How does an antibody grip a surface where positive and negative side chains lie among small nonpolar ones? Each buried charge needs a partner, while the patches between charges call for close packing. The target here is a thioesterase domain-containing protein from an unclassified Nitrospirota bacterium. All structures and binding changes are computed, reflecting a model's assessment of each variant's interface, and none is measured.

Target: MPTPVKRPSQLRAPSDESCFVCGPANPRSLCVSFRVEPKASAAEASYAPGRETQGYDGVVHGGIIAALLDEAMVKAANASGRAFATASLSVRFRSPGRVGEPLVIRGRVVERRGRLARAAATIHAVGGRLVAQAEGSLVRHG

Starting antibody Fv: VH: EVQLQESGPSLVKPSQTLSLTCSVTGDSITSGYWNWIRKFPGNKLEYMGYIYEFGVTFYNPSLESRISITRDTSKNQYYLQLNSVTTEDTATYFCARRYIFRAFDYWGQGTTLTVSS VL: QAVVTQESALTTSPGETVTLTCRSSTGAVDPLESFNWVQEKPDHLFTGLIGGTSIREPGVPARFSGSLIGDKAALTITGAQTEDEAIYFCALSGPTPTVFGGGTKLTVL

Structure prediction before any mutation:
């Protein structure tokens, strides 16, 4: 029997049902669906921000941008079923995210030491314009 | 089985626009990175760009003023347009699939384009 | 901008272990970048071998392995076979456009 093709498309990350970013059961959720590569401790998603995410006129609120970055790092860390949560997050905003403009959110764990993990994330817009980048520390519970 | 196949003209005159089609079967182009790559005489590969979800594109900066990558998800096809071609654009053009932190795992057979007056 | 450098050619014999190397001119790799390896056989037959620097693609023979030593990526073929004669391209991929190396022509005699 030939070796089956394991993934015609990349794996989807499990959702926390009530999560503000990914939770399908939260009526206020952004409903972002991440794909993961567990072997690389990496995650990515795309998301077109609606008007409900606006901070200033047509610009996505910086807190929403930060939430997307944080979620990417957490999804990357938890790609193998672990329960990491964010302990610190540092964000650099490079250009505005615009309402209606699709964003690509990427995260990766760069280092793991016991119950601690260090991760990085980026958001890019159309044409590869860098919107923001982040790094953070995550702690495993359990 | 995932398959990619390039189609388009084999000869284009300088200053014209090159237009190529990649037809995809066995996977949906709505997810993953759908790429254009070309191979010049002399075995040099040049990455041209990709199209991703929501039609998001990212191009090699050296081509940014001339390149456009688009898609038609109902036909499961994506396209390359390269404007203002010169003889330096003579190459074999490939479409290829990639997912984050994976290889370019499926490639088309390639289509050879000559730019000649 | 990054330049990816590979050996231009290597020769090995059936059964030998051979290692191809790949280096980015910028040295340290951005956390969201990784190396990947592509094999080209005659008539433009391209096959992705290794992604994420060390992740073997499904269906790729176990004799192929990828690793990172410092800033260099390595593709190792343990017990080379005559059908492994090919051109091997290394690529640095991430959020920015991919950069390919010049390719290594591997001869198996």
């Amino acid at each position: 029997m030939p070796t089956p093709v394991k993934r015609p498309s990349q794996l989807r990350a499990p959702s926390d049902e009530s999560c503000f970013v990914c939770g399908p059961a939260n009526p206020r959720s952004l409903c972002v669906s991440f794909r993961v590569e567990p072997k690389a401790s990496a995650a990515e998603a795309s998301y077109a921000p609606g008007r409900e995410t606006q901070g200033y006129d047509g610009v996505v609120h910086g807190g929403i941008i930060a939430a997307l970055l944080d979620e990417a790092m957490v999804k990357a860390a938890n790609a193998s079923g672990r329960a990491f949560a964010t302990a610190s997050l540092s964000v650099r905003f490079r250009s505005p995210g615009r309402v209606g403009e699709p964003l690509v959110i990427r995260g990766r764990v760069v280092e793991r030491r016991g119950r601690l993990a260090r991760a990085a994330a980026t958001i890019h817009a159309v044409g590869g314009r860098l919107v923001a980048q982040a790094e953070g520390s995550l702690v495993r519970h359990g | 089985e995932v398959q990619l196949q390039e189609s388009g003209p084999s000869l284009v005159k300088p200053s014209q626009t090159l237009s190529l089609t990649c037809s995809v079967t066995g996977d949906s182009i709505t997810s993953g990175y759908w790429n254009w790559i070309r191979k010049f005489p002399g075995n040099k590969l040049e990455y041209m760009g990709y199209i991703y979800e929501f039609g998001v594109t990212f191009y090699n900066p050296s081509l940014e003023s001339r390149i456009s990558i688009t898609r038609d998800t109902s036909k499961n096809q994506y396209y390359l347009q390269l404007n203002s071609v010169t003889t330096e654009d003579t190459a074999t053009y490939f479409c290829a699939r990639r997912y984050i932190f994976r290889a370019f795992d499926y490639w088309g057979q390639g289509t050879t384009l000559t730019v000649s007056s | 901008q990054a330049v990816v450098t590979q050996e231009s050619a290597l020769t090995t014999s059936p059964g030998e272990t051979v290692t191809l190397t790949c280096r980015s001119s910028t040295g340290a790799v951005d956390p969201l970048e990784s190396f990947n390896w592509v094999q080209e056989k005659p008539d433009h037959l391209f096959t992705g071998l290794i992604g994420g620097t060390s992740i073997r693609e499904p269906g790729v023979p176990a004799r192929f392995s990828g690793s990172l030593i410092g800033d260099k990526a390595a593709l190792t073929i343990t017990g080379a076979q005559t059908e492994d004669e090919a051109i091997y391209f290394c690529a640095l991929s991430g959020p920015t456009p991919t950069v390919f190396g010049g390719g290594t022509k591997l001869t198996v005699l």

Numbering runs sequentially along each chain rather than following an antibody scheme. Antibody residues are labelled heavy-chain or light-chain, and the partners they touch belong to the target. Each step mutates the reference, the best design so far.

Step 1 makes heavy-chain Tyr33→Lys, Tyr52→Asp and Phe54→Asn in the starting design. Tyr33 hydrogen-bonds to Glu44 and Arg106, Tyr52 to Arg35 and Glu44, and Phe54 lies against Ser46, Tyr47 and Pro102. Predicted affinity improves, and this variant becomes the reference. Lys33 forms a salt bridge with Glu44, despite nearby Arg106, while Asp52 and Asn54 hydrogen-bond to Ser46. Together, these polar groups seem to suit the exposed strand better than three rings.

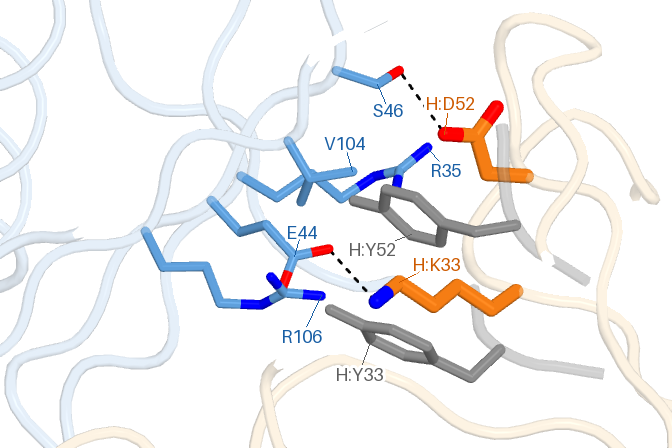
Heavy-chain Tyr33→Lys and Tyr52→Asp near target Glu44, Ser46 and Arg106, with old side chains gray, new ones orange and target residues blue. These views use one predicted model apiece and draw its polar contacts as dashes; a bond that most other predictions lack is treated as absent in the text.

Step 2 makes heavy-chain Ser31→Tyr, Thr57→Val and Arg102→Lys. Ser31 grazes Gln10, Thr57 grazes Val126, and Arg102 packs and pairs with Glu37. As a result, much computed affinity is lost. Tyr31 reaches Pro8 and Arg35, Val57 stays peripheral, and Lys102 keeps the salt bridge without the packing. These modest differences hardly explain so large a drop.

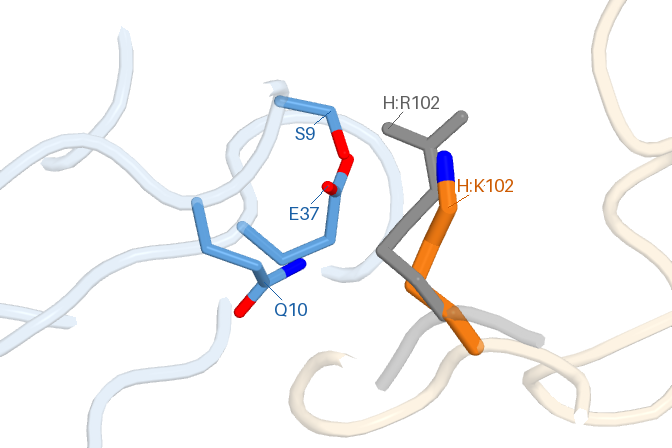
Heavy-chain Arg102→Lys with target Ser9, Gln10 and Glu37.

Step 3 makes heavy-chain Phe58→Tyr and Tyr99→Gln. Phe58 rests on Val126, and Tyr99 on Pro8, Ser9 and Gln10. Per the model, the pair probably lowers affinity. Tyr58 shifts to Gly127 and Gly128, and Gln99 hydrogen-bonds to the Pro8 backbone. Leaving the nonpolar valine may be costly, but the two effects cannot be separated.

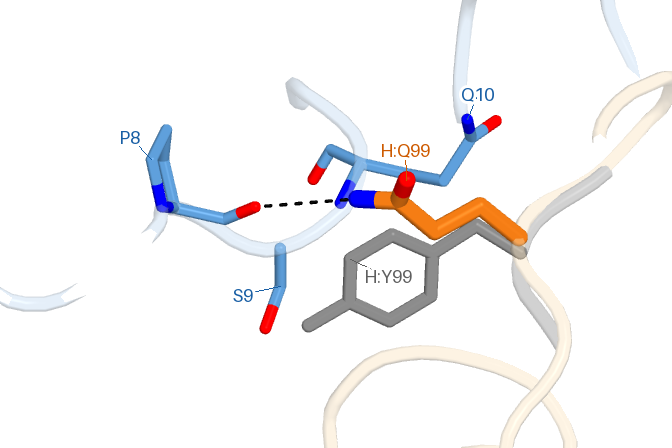
Heavy-chain Tyr99→Gln with target Pro8, Ser9 and Gln10.

Step 4 combines heavy-chain Thr30→Lys with light-chain Leu32→Tyr and Gly94→Val. Thr30 skims Arg35 and Gly94 skims Arg106, whereas Leu32 nestles among Arg106, Gly107, Arg108, Ala121 and Thr122. The predicted consequence is a large loss, with no reliable binding arrangement. Tyrosine may be too bulky for the leucine's niche, though either companion could be responsible.

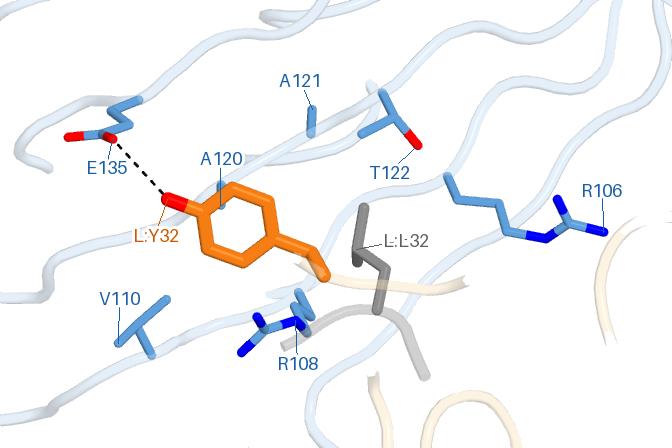
Light-chain Leu32→Tyr with target Arg106, Arg108, Ala121 and Thr122.

Step 5 makes light-chain Gly52→Lys, Ile55→Thr and Pro58→Thr. Gly52 lies at the edge of Arg108, Ile55 meets Lys39 and Ala40, and Pro58 has no consistent partner. Modelled binding falls steeply, and the antibody cannot be placed with confidence. Repulsion between Lys52 and Arg108 is one possible cause, and reduced nonpolar surface at position 55 is another.

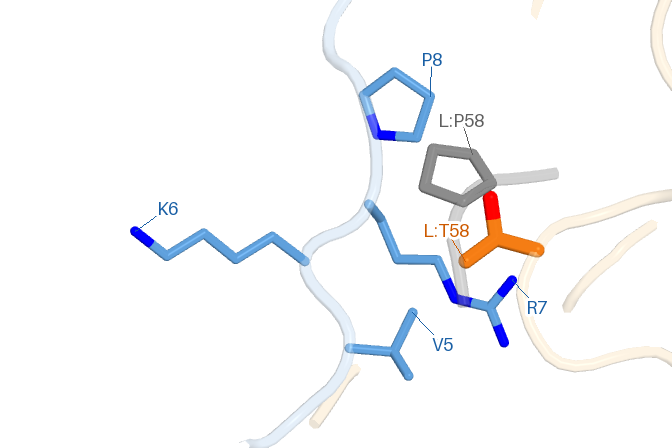
Light-chain Pro58→Thr with target Val5, Lys6, Arg7 and Pro8.

Step 6 makes heavy-chain Glu53→Tyr, Val56→Phe and Tyr99→Gln. Glu53 forms salt bridges with Arg12 and Arg35, Val56 touches Ser46 and Pro102, and Tyr99 covers Pro8 through Gln10. The predicted outcome is a gain of affinity, and all three are carried forward. Tyr53 lies on Arg35 and hydrogen-bonds to the Ser33 and Ser46 backbones, while Phe56 adds Tyr47 and Ala48. Gln99 bonds to the Pro8 and Ser9 backbones, and heavy-chain Asp27 to Ser9. Broader packing and backbone bonds apparently outweigh the lost salt bridges, and Gln99, also present in step 3, is not necessarily harmful.

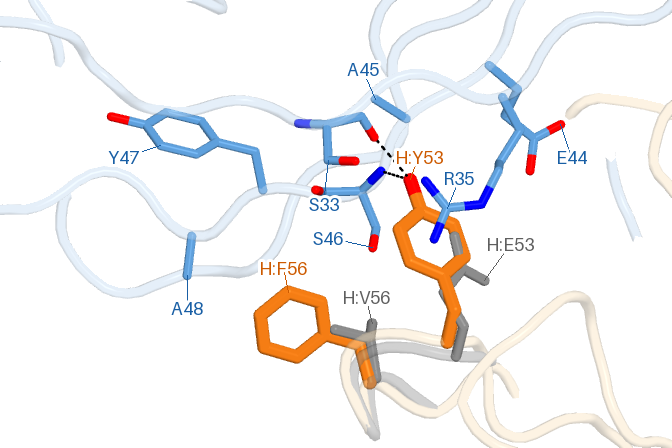
Heavy-chain Val56→Phe and Glu53→Tyr with target Ser33, Arg35, Ser46, Tyr47 and Ala48.

Step 7 makes heavy-chain Tyr53→Asn, Arg97→Asp and Asp105→Tyr. Tyr53 holds its new contacts, Arg97 brushes Arg7 through Ser9, and Asp105 packs on Arg7 and bonds to it through its own backbone. Predicted affinity is roughly retained, so the reference stands. Asn53 and Tyr105 make only glancing contact, but Asp97 gains a salt bridge with Arg7, which may offset those losses.

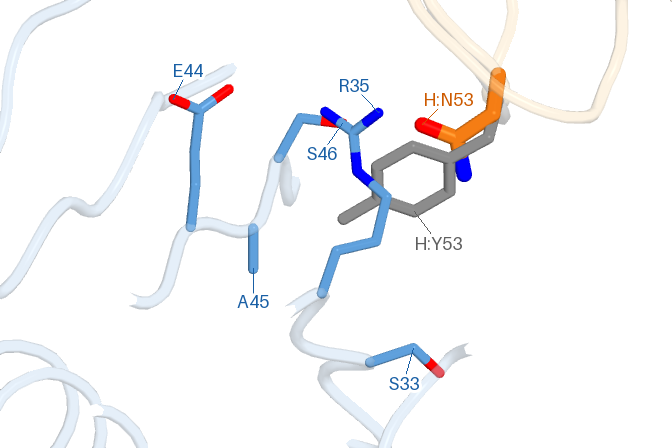
Heavy-chain Tyr53→Asn with target Ser33, Arg35 and Ser46.

Step 8 makes heavy-chain Arg102→Ser, Asp105→Ser and Tyr106→His. Arg102 pairs with Glu37, Asp105 and Tyr106 lie against Arg7, and Tyr106 also bonds to the Val5 and Arg7 backbones. As a result, computed affinity drops sharply. None of the replacements holds a lasting contact, and heavy-chain Asp27 and Gln99 lose bonds to Ser9 and Pro8. The shorter side chains probably release both Glu37 and the target's N-terminal segment.

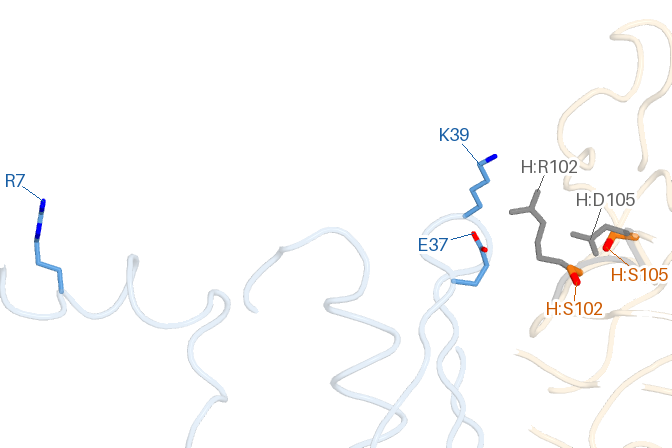
Heavy-chain Arg102→Ser and Asp105→Ser with target Arg7, Glu37 and Lys39.

Step 9 makes heavy-chain Phe58→Tyr, Gln99→Tyr and Ile100→Leu. Phe58 touches Val126 and Gly127, and Gln99 holds Pro8 through Gln10. Ile100 bonds to Gln10 through its backbone and packs among Gln10, Arg35, Val36, Ala43 and Glu44. According to the model, affinity probably declines. Tyr58 keeps the same partners, but Tyr99 disengages and Leu100 trades Gln10 and Arg35 for Glu37 and Ala42. A looser N-terminal segment may again contribute.

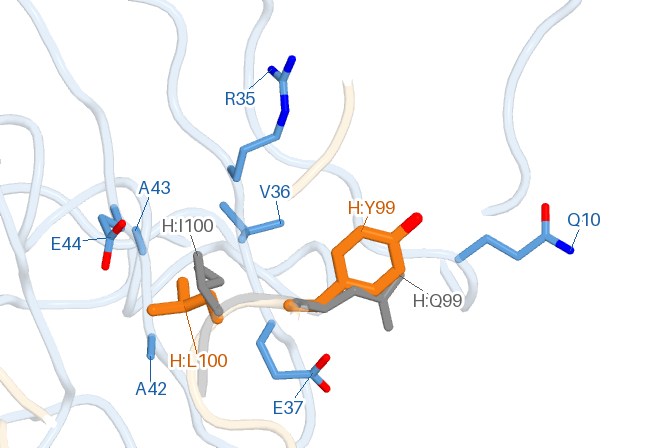
Heavy-chain Ile100→Leu and Gln99→Tyr with target Gln10, Arg35, Val36 and Glu44.

Step 10 makes heavy-chain Tyr53→Lys, Phe56→Tyr and Tyr106→His. Tyr53 meets Ser33, Arg35 and Ser46, Phe56 spans Ser46 through Ala48 and Pro102, and Tyr106 holds Val5 and Arg7. The predicted consequence is a large loss. Tyr56 preserves the packing, but Lys53 gives up the backbone bonds and sets a positive charge against Arg35. His106 again detaches. Either of these last two changes could account for the decline.

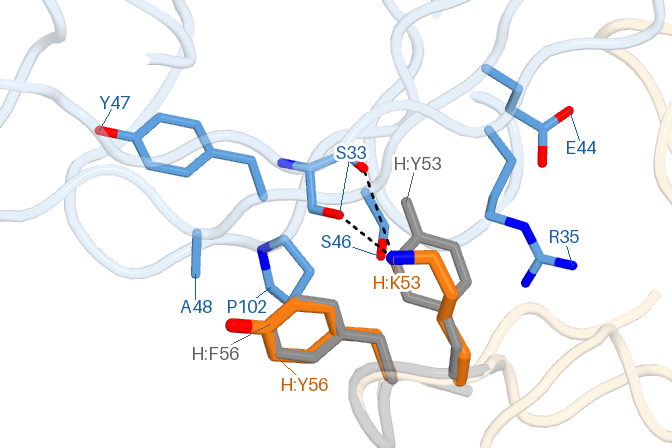
Heavy-chain Phe56→Tyr and Tyr53→Lys with target Arg35, Ser46, Tyr47 and Pro102.

Step 11 combines heavy-chain Arg98→Tyr and Tyr106→His with light-chain Leu32→Val. Arg98 has no regular partner, Tyr106 holds Val5 and Arg7, and Leu32 fills its niche beside Gly107. Modelled binding is down against the reference. The antibody shifts, Tyr98 and His106 make no stable contact, and Val32 reaches only Arg106 and Thr122. Valine probably underfills the niche. All three His106 variants lose the same N-terminal contacts, which casts suspicion on that mutation without isolating it.

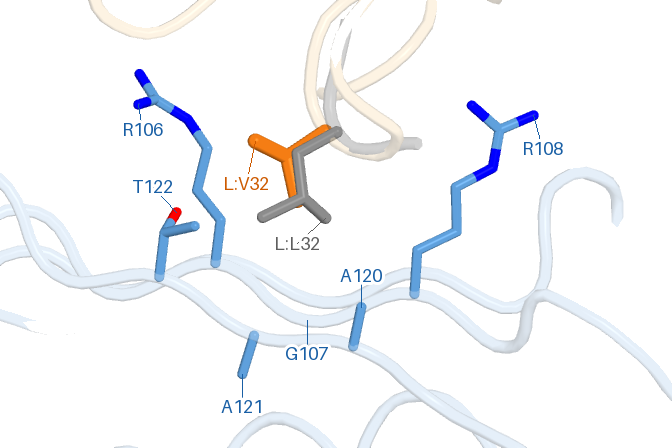
Light-chain Leu32→Val with target Arg106, Gly107, Arg108, Ala121 and Thr122.

Step 12 makes heavy-chain Gly32→Met, Arg97→Ser and Phe101→Pro. Gly32 and Arg97 lightly touch the N-terminal segment, while Phe101 sits among Glu37, Ala40, Ala42 and Arg108. The predicted outcome is a severe loss, with no dependable model of the complex. Proline removes a well-surrounded ring and constrains the loop, a plausible cause, although methionine might also crowd the glycine's site.

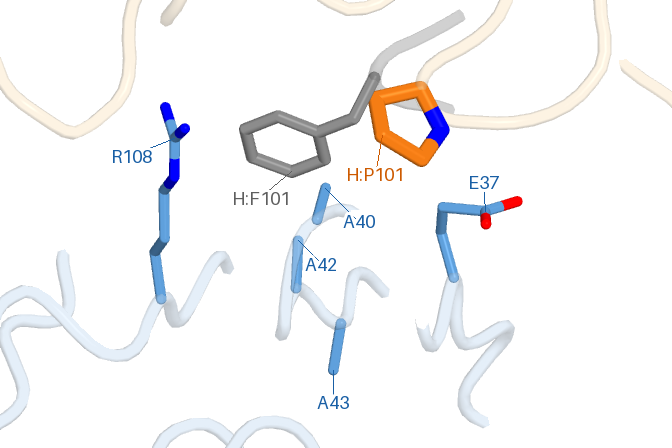
Heavy-chain Phe101→Pro with target Glu37, Ala40, Ala42 and Arg108.

Step 13 makes heavy-chain Asp27→Tyr, Tyr53→Trp and Ile100→Val. Asp27 bonds to Ser9, Tyr53 to the Ser33 and Ser46 backbones, and Ile100 stretches from Gln10 to Glu44. Predicted affinity is about the same, and the reference stays. Tyr27 loses contact, while Trp53 and Val100 each pack on Arg35 and Glu44. The larger ring may compensate, or the surrendered contacts may matter little.

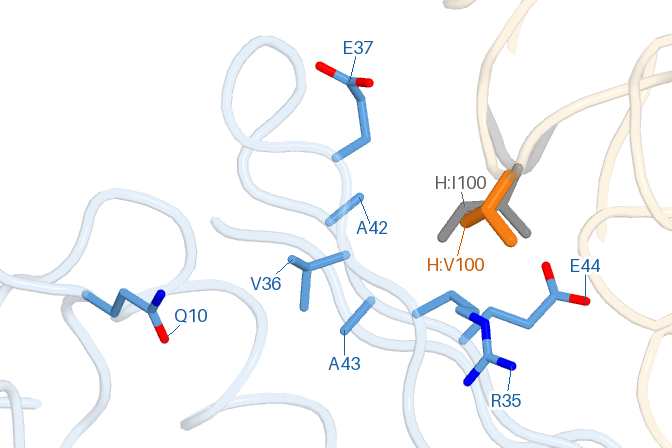
Heavy-chain Ile100→Val with target Gln10, Arg35, Val36 and Glu44.

Step 14 pairs heavy-chain Phe56→Leu with light-chain Ser34→Tyr. Phe56 covers Ser46, Tyr47, Ala48 and Pro102, and Ser34 just reaches Arg108. Computed affinity is neither gained nor lost, so neither mutation is kept. Tyr34 finds no partner, and Leu56 gives up only Ala48, suggesting that this patch accepts nonpolar bulk without requiring a ring.

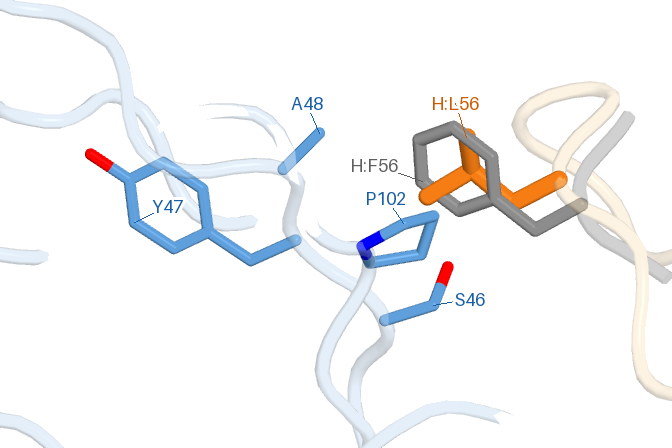
Heavy-chain Phe56→Leu with target Ser46, Tyr47, Ala48 and Pro102.

Step 15 pairs heavy-chain Tyr50→Ser with light-chain Pro97→Phe. Tyr50 grazes Val104 and Arg106, and Pro97 makes no persistent contact. Per the model, the pair probably boosts affinity, and it enters the reference. Neither new residue steadily touches the target. Instead, target Arg106 gains packing from heavy-chain Phe101 and a hydrogen bond from the light-chain Leu32 backbone, although heavy-chain Arg98 also draws near with a like charge. The benefit seems indirect, perhaps from repacking between the antibody's loops.

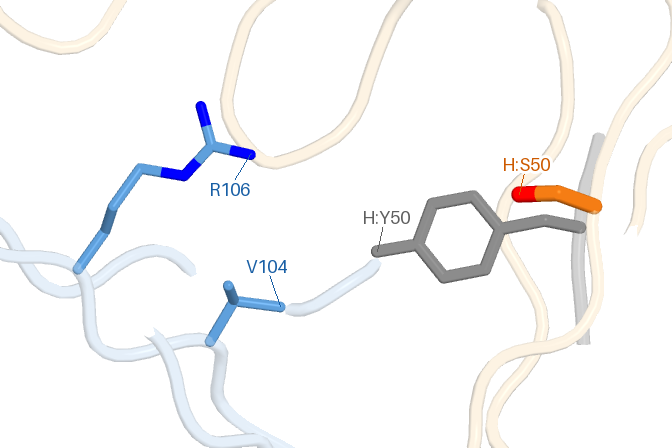
Heavy-chain Tyr50→Ser with target Val104 and Arg106.

Step 16 pairs heavy-chain Ile100→Met with light-chain Glu33→Tyr. Ile100 contacts Gln10, Arg35, Val36, Ala43 and Glu44, and Glu33 skims Arg108. The prediction shows essentially no difference, and the reference stands. Met100 exchanges Gln10 and Arg35 for Ala42, Tyr33 stays marginal, and several backbone bonds to Pro8 and Gln10 disappear. The contacts do not explain why these losses are tolerated.

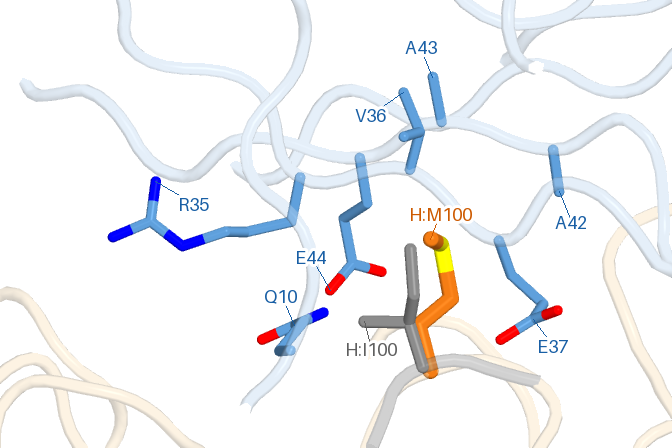
Heavy-chain Ile100→Met with target Gln10, Val36, Ala42, Ala43 and Glu44.

The best design is that of step 15, which also carries the mutations of steps 1 and 6. Its interface is confidently modelled, and it is predicted to bind far better than the start.

Final design: VH: EVQLQESGPSLVKPSQTLSLTCSVTGDSITSGKWNWIRKFPGNKLEYMGSIDYNGFTFYNPSLESRISITRDTSKNQYYLQLNSVTTEDTATYFCARRQIFRAFDYWGQGTTLTVSS VL: QAVVTQESALTTSPGETVTLTCRSSTGAVDPLESFNWVQEKPDHLFTGLIGGTSIREPGVPARFSGSLIGDKAALTITGAQTEDEAIYFCALSGPTFTVFGGGTKLTVL

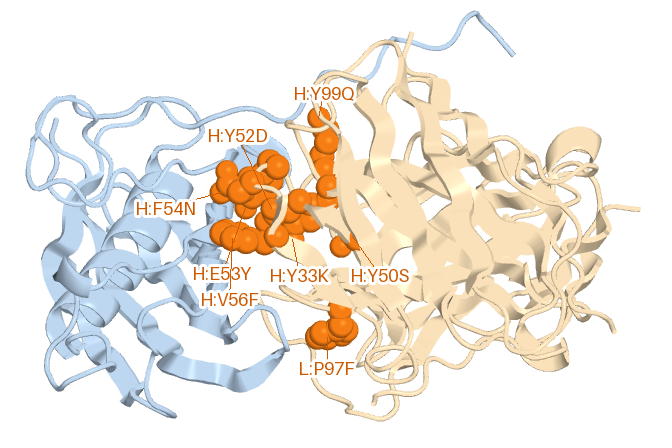
The final complex, with the target pale blue, the antibody pale orange and side chains that differ from the start as orange spheres.

Because the mutations come in groups, preferences at single positions remain inferences. The predictions favor positive heavy-chain partners for the target's acids, with Lys33 at Glu44 and Arg102 at Glu37. They favor small polar heavy-chain residues at 52 and 54 facing Ser46, and a large nonpolar one at 56 over Tyr47 and Pro102. Heavy-chain position 53 accepts tyrosine, tryptophan or asparagine in suitable company, and position 100 accepts isoleucine, valine or methionine. Heavy-chain Gln99 and Tyr106 hold the target's N-terminal backbone, while heavy-chain Phe101 and light-chain Leu32 pack around Arg106 and Arg108, apparently helped by heavy-chain Ser50 together with light-chain Phe97.

The predictions disfavor combinations that resize light-chain Leu32, replace heavy-chain Phe101 with proline or Tyr106 with histidine, or put lysine beside target Arg35 or Arg108.